Engineer: This site mixes two kinds of chemistry. Lysines and arginines stand beside greasy strand residues, with a histidine and a tyrosine among them. A binder needs acids or other polar groups for the first kind and nonpolar surface for the second, without burying a charge that has no partner. Which protein is it?

Analyst: Ribonuclease P protein component 4, from the TACK group of archaea; the sequence may be one domain of it. The binder is a nanobody. Every structure and every binding outcome here is computed by a structure prediction model, and none is measured. Numbering runs sequentially along each chain.

Target: MRELARERIDILFNMAVKVYPHNKELARRYVFLAFKIAMRARIRIPRRWRWRYCKKCFSPMIPGVNALVRIKPKGESYIVIHCLDCGNIYRIPLKRRDRGR
Starting binder: QVQLVESGGGLVQAGGSLRLSCAASGFTVEDNDNWWYRQAPGKEREWVAAIEADGGRTWYADSVKGRFTISRDNAKNTVYLQMNSLKPEDTAVYYCNVFDTKGDSDNDEYWGQGTQVTVSA

Modelled complex:
């Protein structure tokens, strides 16, 4: 059951990325549905998608399209992601375990 | 020290135009991503426009696309927001913001104090 849910989540995220240039609202709908599937299956969104969507507006965050990604190297290095659909900012520490590889 | 000073706000009738300026000191506008935000009374601050450091690619919120243009003048170290076809809904305090990922400071985000734009019906 949980493996099927993860497969459906992967499909929905891939569909969201593909449809985003044509229909932003549909892309957000797919991401939101993936989130609902994870909640219903009592699993977390797979780590490969963790920073690939905006938690505020549910847009897929696609670097160079609707997301700006930067690295702040000073001190403990971190990644900064700006969602260009709603303006929300994410600051992600760069540690080996915390990097998405 | 990083400073951002907005100017160019004022009172304008609907359909009018204004050009906002954000003069920067303590960093180079060309090397950083620059942003415009706005905040209307009683509302959350919302993103308006951005200009990317690399290549100068621009981005706009849906509510201002086709009406607003962000640009910069590297020689003057200044970022601009050209606002055309203004509507009463554009009434807000406008803030410029720079996201500094290259500096030595603990801060990665700097804000100006804002400039008021009022659009009358």
């Amino acid at each position: 059951m949980r493996e099927l849910a993860r497969e459906r989540i992967d499909i929905l995220f891939n569909m969201a990325v593909k449809v985003y240039p044509h229909n932003k609202e549909l892309a957000r709908r797919y991401v939101f549905l993936a989130f609902k599937i994870a909640m219903r299956a009592r699993i977390r969104i797979p780590r490969r998608w963790r920073w690939r969507y905006c938690k505020k507006c549910f847009s897929p965050m696609i670097p160079g399209v609707n997301a700006l990604v930067r690295i702040k190297p000073k001190g403990e290095s971190y990644i900064v992601i700006h969602c260009l659909d709603c303006g929300n900012i994410y600051r992600i520490p760069l540690k080996r375990r915390d990097r998405g590889r | 020290q990083v400073q951002l000073v907005e100017s160019g706000g004022g009172l304008v009738q609907a359909g009018g135009s204004l050009r906002l300026s954000c003069a920067a000191s303590g960093f180079t506008v060309e090397d950083n991503d620059n942003w415009w935000y706005r905040q209307a009374p009683g509302k959350e601050r919302e993103w308006v426009a951005a200009i990317e450091a690399d290549g100068g690619r621009t981005w706009y919120a849906d509510s201002v696309k086709g009406r607003f243009t962000i640009s910069r003048d590297n020689a003057k170290n200044t970022v601009y927001l050209q606002m055309n076809s203004l509507k009463p809904e554009d009434t807000a305090v406008y803030y410029c913001n720079v996201f500094d990922t290259k500096g030595d400071s603990d801060n990665d985000e700097y804000w100006g104090q804002g400039t008021q734009v009022t659009v009358s019906a």

Engineer: What does the starting binder touch?

Analyst: In the predicted pose, binder D33 (CDR1) and E52 (CDR2) form salt bridges with target R70, while D108 and E109 (CDR3) do so with target R91. Binder F99 (CDR3) lies against target V80, H82, I89 and R91. Binder W35 (CDR1) covers target L68, H82 and L84, and W47 and W59 also reach L84. Binder R57 (CDR2) hydrogen-bonds to the backbone of target G64.

Engineer: The first round is D108F, an acid to an aromatic ring late in CDR3. How does it alter the way the binder recognises the target?

Analyst: Recognition is predicted to worsen. D108 pairs with target R91, hydrogen-bonds to target Y78 and rests on K72 and Y78. With F108 the model settles on no reliable pose, so there are no new contacts to read. A likely reason is that a bulky, nonpolar ring suits this polar spot poorly. The start remains the current lead.

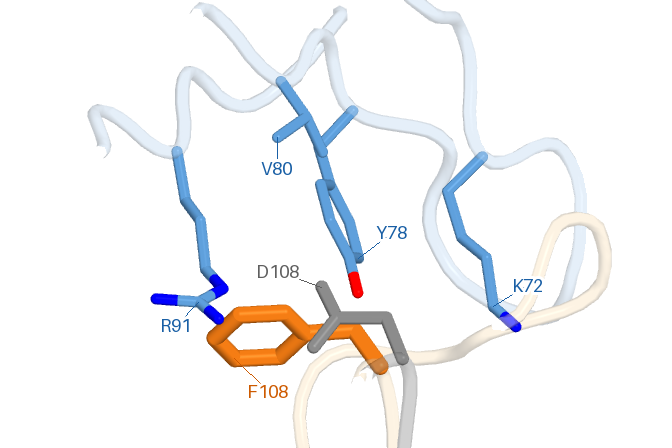
Close-up of D108F laid onto the earlier design's pose, with the old side chain gray, the new one orange, and target residues K72, Y78, V80 and R91 blue. Here and below, any dashes link polar atoms that lie close in one sampled model; the discussion ignores those that don't recur across predictions.

Engineer: Next come three CDR3 swaps together: T101L, S105G and E109T. Do they reduce the binder's affinity for the target?

Analyst: Yes, the predicted affinity drops a long way. T101 lies against target R70 and K72, S105 only grazes K72 and K74, and E109 holds the salt bridge with R91. The variant's pose is too uncertain to show what replaces them. Losing the acid at 109 may matter, but the round can't separate the three swaps. None is kept.

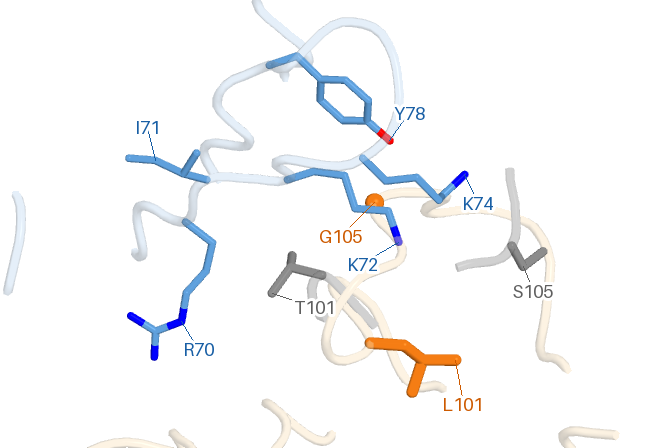
Close-up of T101L and S105G laid onto the earlier design's pose, with target residues R70, I71, K72, K74 and Y78.

Engineer: Another CDR3 trio: F99T, S105G and D108S. Which direction does binding move?

Analyst: Downward, and steeply, by prediction. F99 supplies the nonpolar contact with target V80, H82 and I89, and D108 the polar contacts with Y78 and R91. The model can't place the variant with confidence. Threonine is smaller and more polar than phenylalanine, so a weaker greasy contact is a plausible cause, though blame can't be divided among the swaps. The start still leads.

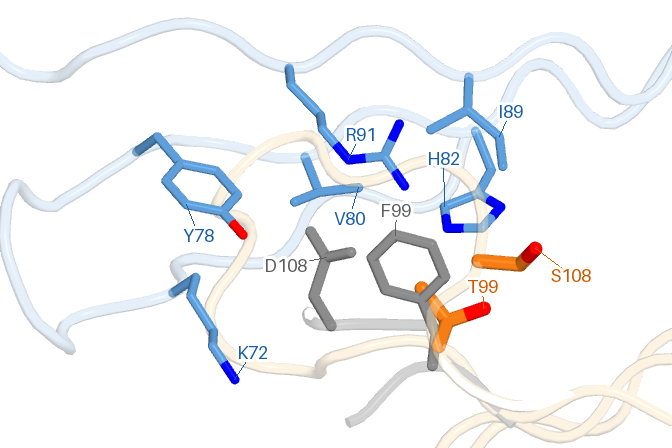
Close-up of F99T and D108S laid onto the earlier design's pose, with target residues K72, Y78, V80, H82, I89 and R91.

Engineer: This round has G55S in CDR2, with F99I and K102R in CDR3. Do they affect how the binder binds the target?

Analyst: They seem to: predicted binding improves. I99 keeps the contact with target V80, H82 and I89 and gives up the one with R91. Positions 55 and 102 have no steady target contact before or after. Elsewhere, D33 now also touches target L68 and W35 hydrogen-bonds to H82, while the backbone bond from D100 to K72 goes. I99 is nonpolar, as this patch seems to want, but the gain belongs to the trio. All three swaps carry forward in the current lead.

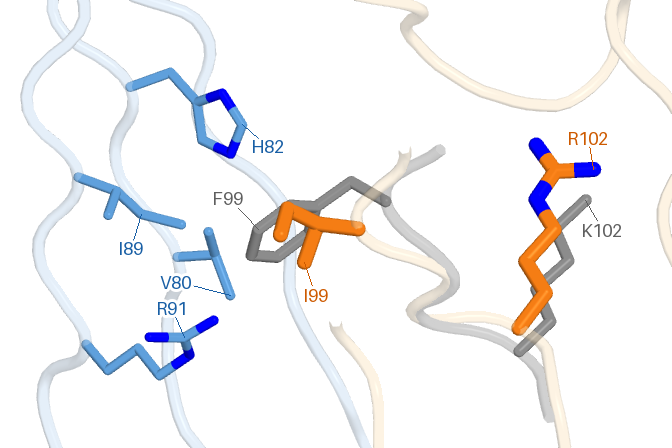
Close-up of F99I and K102R, with target residues V80, H82, I89 and R91.

Engineer: On that lead, R57E reverses a charge in CDR2. Does it raise binding?

Analyst: It doesn't; binding is predicted to fall sharply. R57's side chain hydrogen-bonds to the backbone of target G64. No dependable pose emerges for E57, but a shorter side chain of opposite charge probably can't replace that bond. The lead keeps R57.

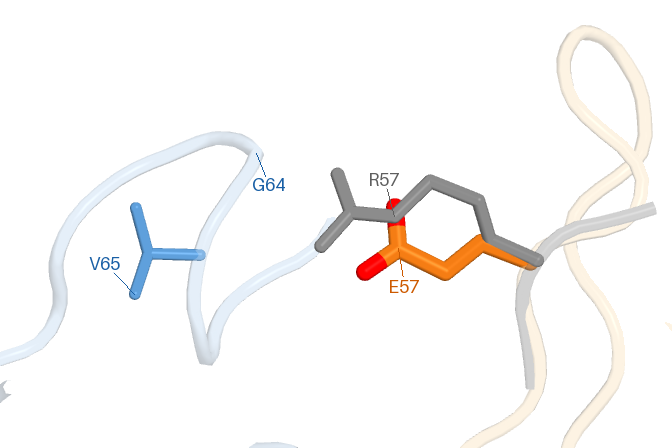
Close-up of R57E laid onto the earlier design's pose, with target residues G64 and V65.

Engineer: Back in CDR3, S105E and D108Y go in together. Do they compromise binding?

Analyst: Yes, badly, in the model's estimate. S105 just brushes target K72, whereas D108 touches K72, hydrogen-bonds to Y78 and pairs with R91. The pose is again unresolved. Tyrosine is bulky and uncharged where a small acid sat, which may be the trouble, but S105E came along and can't be cleared. The lead stands.

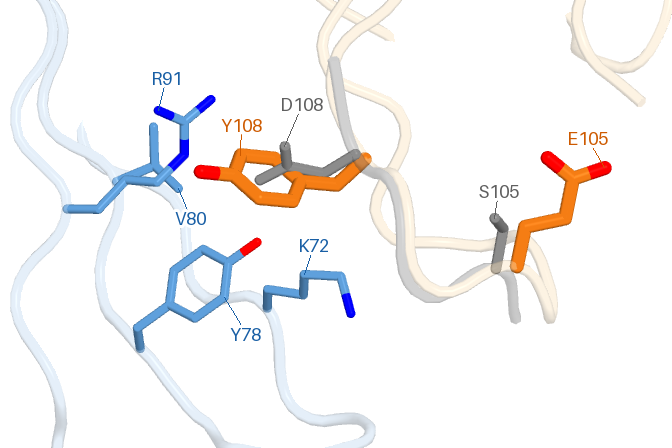
Close-up of D108Y and S105E laid onto the earlier design's pose, with target residues K72, Y78, V80 and R91.

Engineer: R57S in CDR2 joins G103D and E109D in CDR3. How do they alter recognition of the target?

Analyst: Recognition is predicted to worsen greatly. R57 holds the G64 backbone, G103 lightly meets target K74, and E109 pairs with R91. The prediction offers no trustworthy view of the new side chains. Serine is much shorter than arginine and may fall short of G64, yet three swaps moved at once. None is adopted.

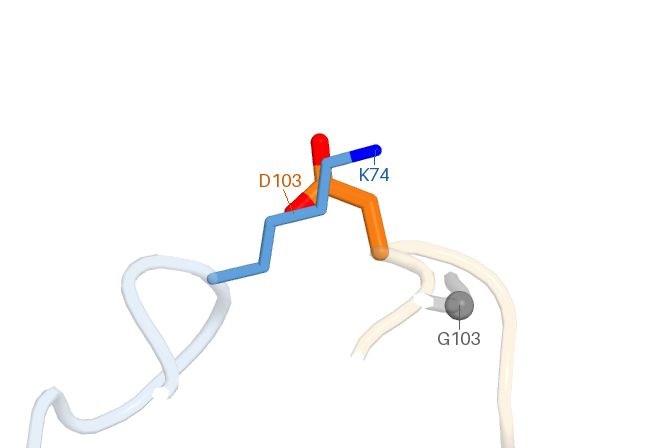
Close-up of G103D laid onto the earlier design's pose, with target residue K74.

Engineer: A single swap now, I99L in CDR3, one greasy side chain for another of the same size. Does it reduce the binder's affinity for the target?

Analyst: Yes, by a large margin in the prediction. I99 sits against target V80, H82 and I89, and the model finds no firm placement for L99. Size and polarity barely change, so the known contacts don't explain the fall; the different branching of the side chain may matter. Isoleucine stays in the lead.

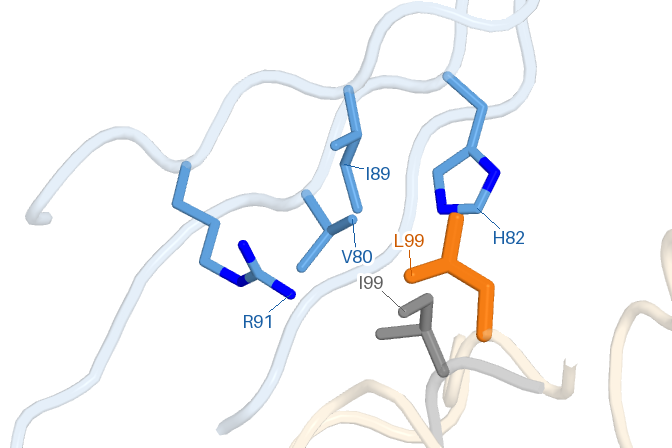
Close-up of I99L laid onto the earlier design's pose, with target residues V80, H82, I89 and R91.

Engineer: D108L, alone, puts a nonpolar side chain in the acid's place. What direction does binding take?

Analyst: Sharply downward, as modelled. D108's links to target Y78 and R91 are polar, and leucine can form neither the hydrogen bond nor the salt bridge. That is the probable reason, although the variant's own pose is unclear. The lead keeps D108.

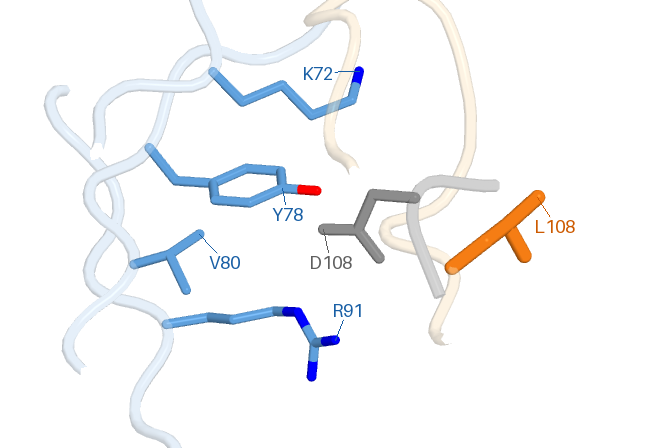
Close-up of D108L laid onto the earlier design's pose, with target residues K72, Y78, V80 and R91.

Engineer: Two CDR3 swaps, T101G and E109D. Do they affect how the binder binds the target?

Analyst: They seem to: predicted binding weakens severely. T101 rests on target K72 and E109 pairs with R91. No confident arrangement is available for the pair. Glycine has no side chain to rest on K72, and aspartate is shorter than glutamate; either could contribute, and the round doesn't say which. Neither is taken up.

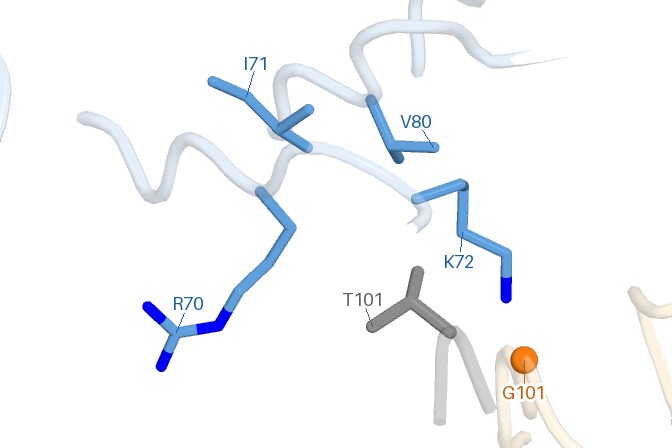
Close-up of T101G, with target residues R70, I71, K72 and V80.

Engineer: E109P, on its own, at the end of the same loop. Does it raise binding?

Analyst: It doesn't; the model expects a large loss. E109 forms the salt bridge with target R91, and proline has no polar side chain to offer in its place. That is the likeliest cause, though P109's contacts can't be read reliably. The lead is unchanged.

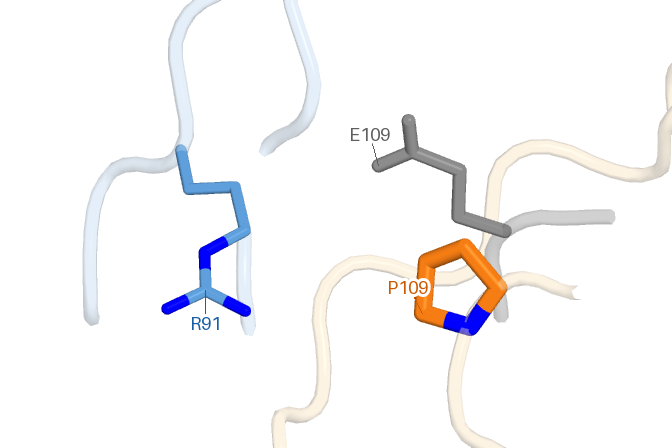
Close-up of E109P, with target residue R91.

Engineer: In CDR1, W35S trades a large aromatic for a small polar residue. Does it compromise binding?

Analyst: It doesn't; it is predicted to strengthen it. W35 hydrogen-bonds to target H82 and covers H82 and L84, while S35 only skims H82. Binder Y37 now makes the hydrogen bond to H82, and the backbones of D100 and D104 bond to target K72 and K74. I99 loses its H82 contact. The smaller side chain probably makes room for this rearrangement. W35S joins the current lead.

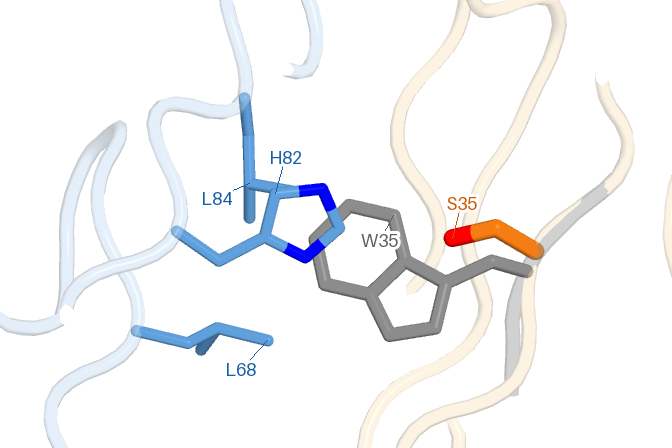
Close-up of W35S, with target residues L68, H82 and L84.

Engineer: On the updated lead, T101V and S105Y change CDR3. How do they alter recognition?

Analyst: Recognition is predicted to worsen by a wide margin. T101 touches target R70 and K72; V101 keeps only R70. S105's backbone bond to K72 disappears, and Y105 merely grazes K74. G103's backbone bond to K72 is lost too, while I99 regains H82. The loosened hold on K72 is a reasonable explanation, but the two swaps aren't separated. The lead keeps T101 and S105.

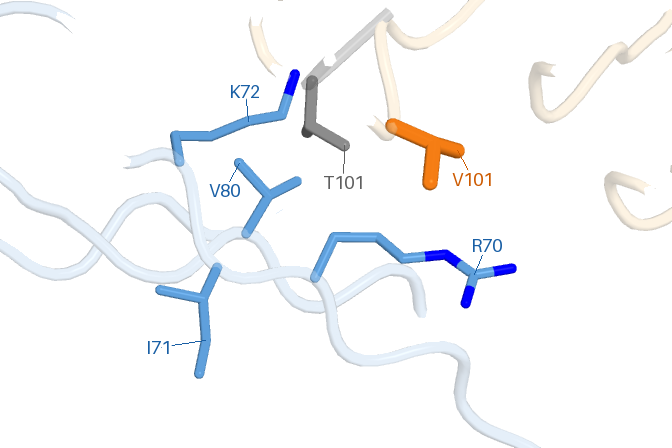
Close-up of T101V, with target residues R70, I71, K72 and V80.

Engineer: D54G in CDR2 comes with E109T in CDR3, so two acids go at once. Does that reduce the binder's affinity for the target?

Analyst: No, the predicted affinity rises. Position 54 has no steady target contact either way. At 109, the salt bridge with target R91 becomes a hydrogen bond, so the polar partnership survives without the charge. I99 touches H82 again, D108 reaches V80, and N107's backbone bonds to K72, while D100's backbone bond there goes. Neither swap can claim the gain alone. Both enter the current lead.

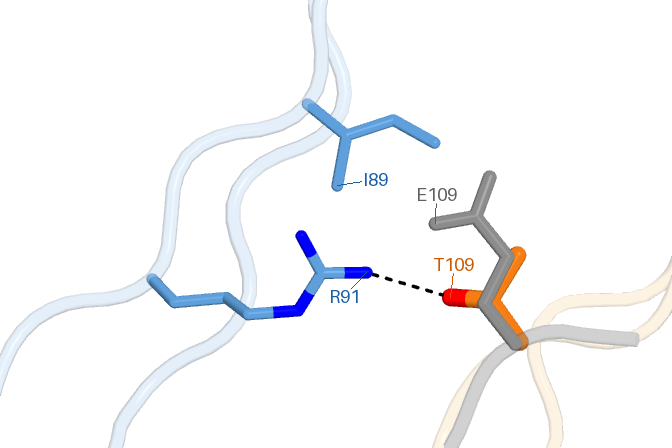
Close-up of E109T, with target residues I89 and R91.

Engineer: Next, E52D in CDR2 with D104V and D108E in CDR3. Where does binding head?

Analyst: Down, and far, by prediction. D52 still touches target L68 but loses the salt bridge with R70, perhaps because aspartate is shorter. V104 loses the backbone bond to K74 and only brushes K72 and K74. E108 has no steady contact, where D108 met Y78, V80 and R91. T101's contact with K72 and the backbone bonds from G103 and N107 go as well. A new salt bridge from binder D62 to target K24 doesn't make up for this. The swaps share the blame, and none is kept.

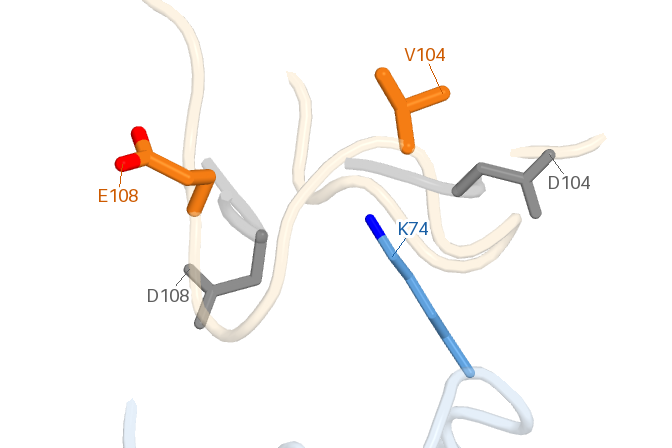
Close-up of D108E and D104V, with the old binder laid onto the new pose and target residue K74.

Engineer: D108S, this time as a single swap on the current lead. Does it affect how the binder binds the target?

Analyst: It doesn't appear to: predicted binding stays about the same. S108 gives up the salt bridge with target R91 and the contact with V80, but hydrogen-bonds to Y78 through both side chain and backbone. D104 gains a salt bridge with K74, D106 a backbone bond to Y78, and I99 a contact with V80. The backbone bonds from G103 and N107 to K72 are lost. Gains and losses may roughly cancel. The lead keeps D108.

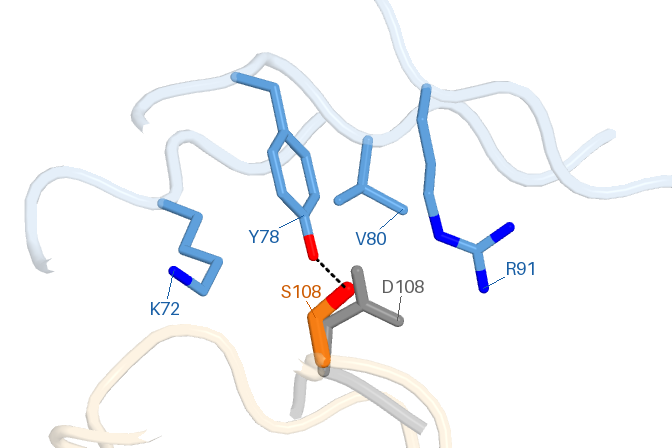
Close-up of D108S, with target residues K72, Y78, V80 and R91.

Engineer: Which design is the overall best, then?

Analyst: The lead set by D54G and E109T. It differs from the start by W35S, D54G, G55S, F99I, K102R and E109T, and it is predicted to bind far better than the start, with a confidently modelled interface.

Final binder: QVQLVESGGGLVQAGGSLRLSCAASGFTVEDNDNSWYRQAPGKEREWVAAIEAGSGRTWYADSVKGRFTISRDNAKNTVYLQMNSLKPEDTAVYYCNVIDTRGDSDNDTYWGQGTQVTVSA

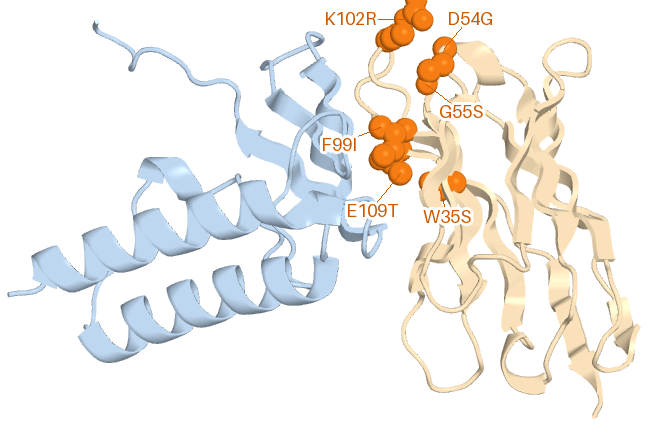
The whole final complex, with the target pale blue, the binder pale orange, and the side chains that differ from the start as orange spheres.

Engineer: What does this target want from a binder?

Analyst: The predictions favor polar partners for the arginines and a well-shaped nonpolar contact between them. For target R70, acids at 33 and 52 make the salt bridges; E52D lost only in company, so its own cost is unknown. For R91, position 109 needs a polar side chain: glutamate and threonine both serve, while proline alone fails.

Position 108 favors something small and polar. Aspartate and serine come out level in the final lead, whereas phenylalanine and leucine each lose alone. Tyrosine and glutamate lost in company.

Engineer: And the greasy patch?

Analyst: At 99, isoleucine suits target H82 and I89. Leucine alone is predicted to be much worse, so greasiness isn't enough. At 35, small serine beats tryptophan, with Y37 taking over H82. W47 and W59 cover L84, though neither was varied.

Engineer: What about the rest of the loops?

Analyst: Keep arginine at 57 for the G64 backbone, since glutamate there is predicted to cost a great deal: a basic target doesn't welcome an acid everywhere. In CDR3, the backbones of 103, 105 and 107 hold K72, and that of 104 holds K74, so swaps there may disturb more than a side chain. Threonine at 101 and serine at 105 look worth keeping, but every change to them came with others, so that advice is tentative. What to avoid, as far as the predictions go, is bulk or grease at 108, proline at 109 and reversed charge at 57.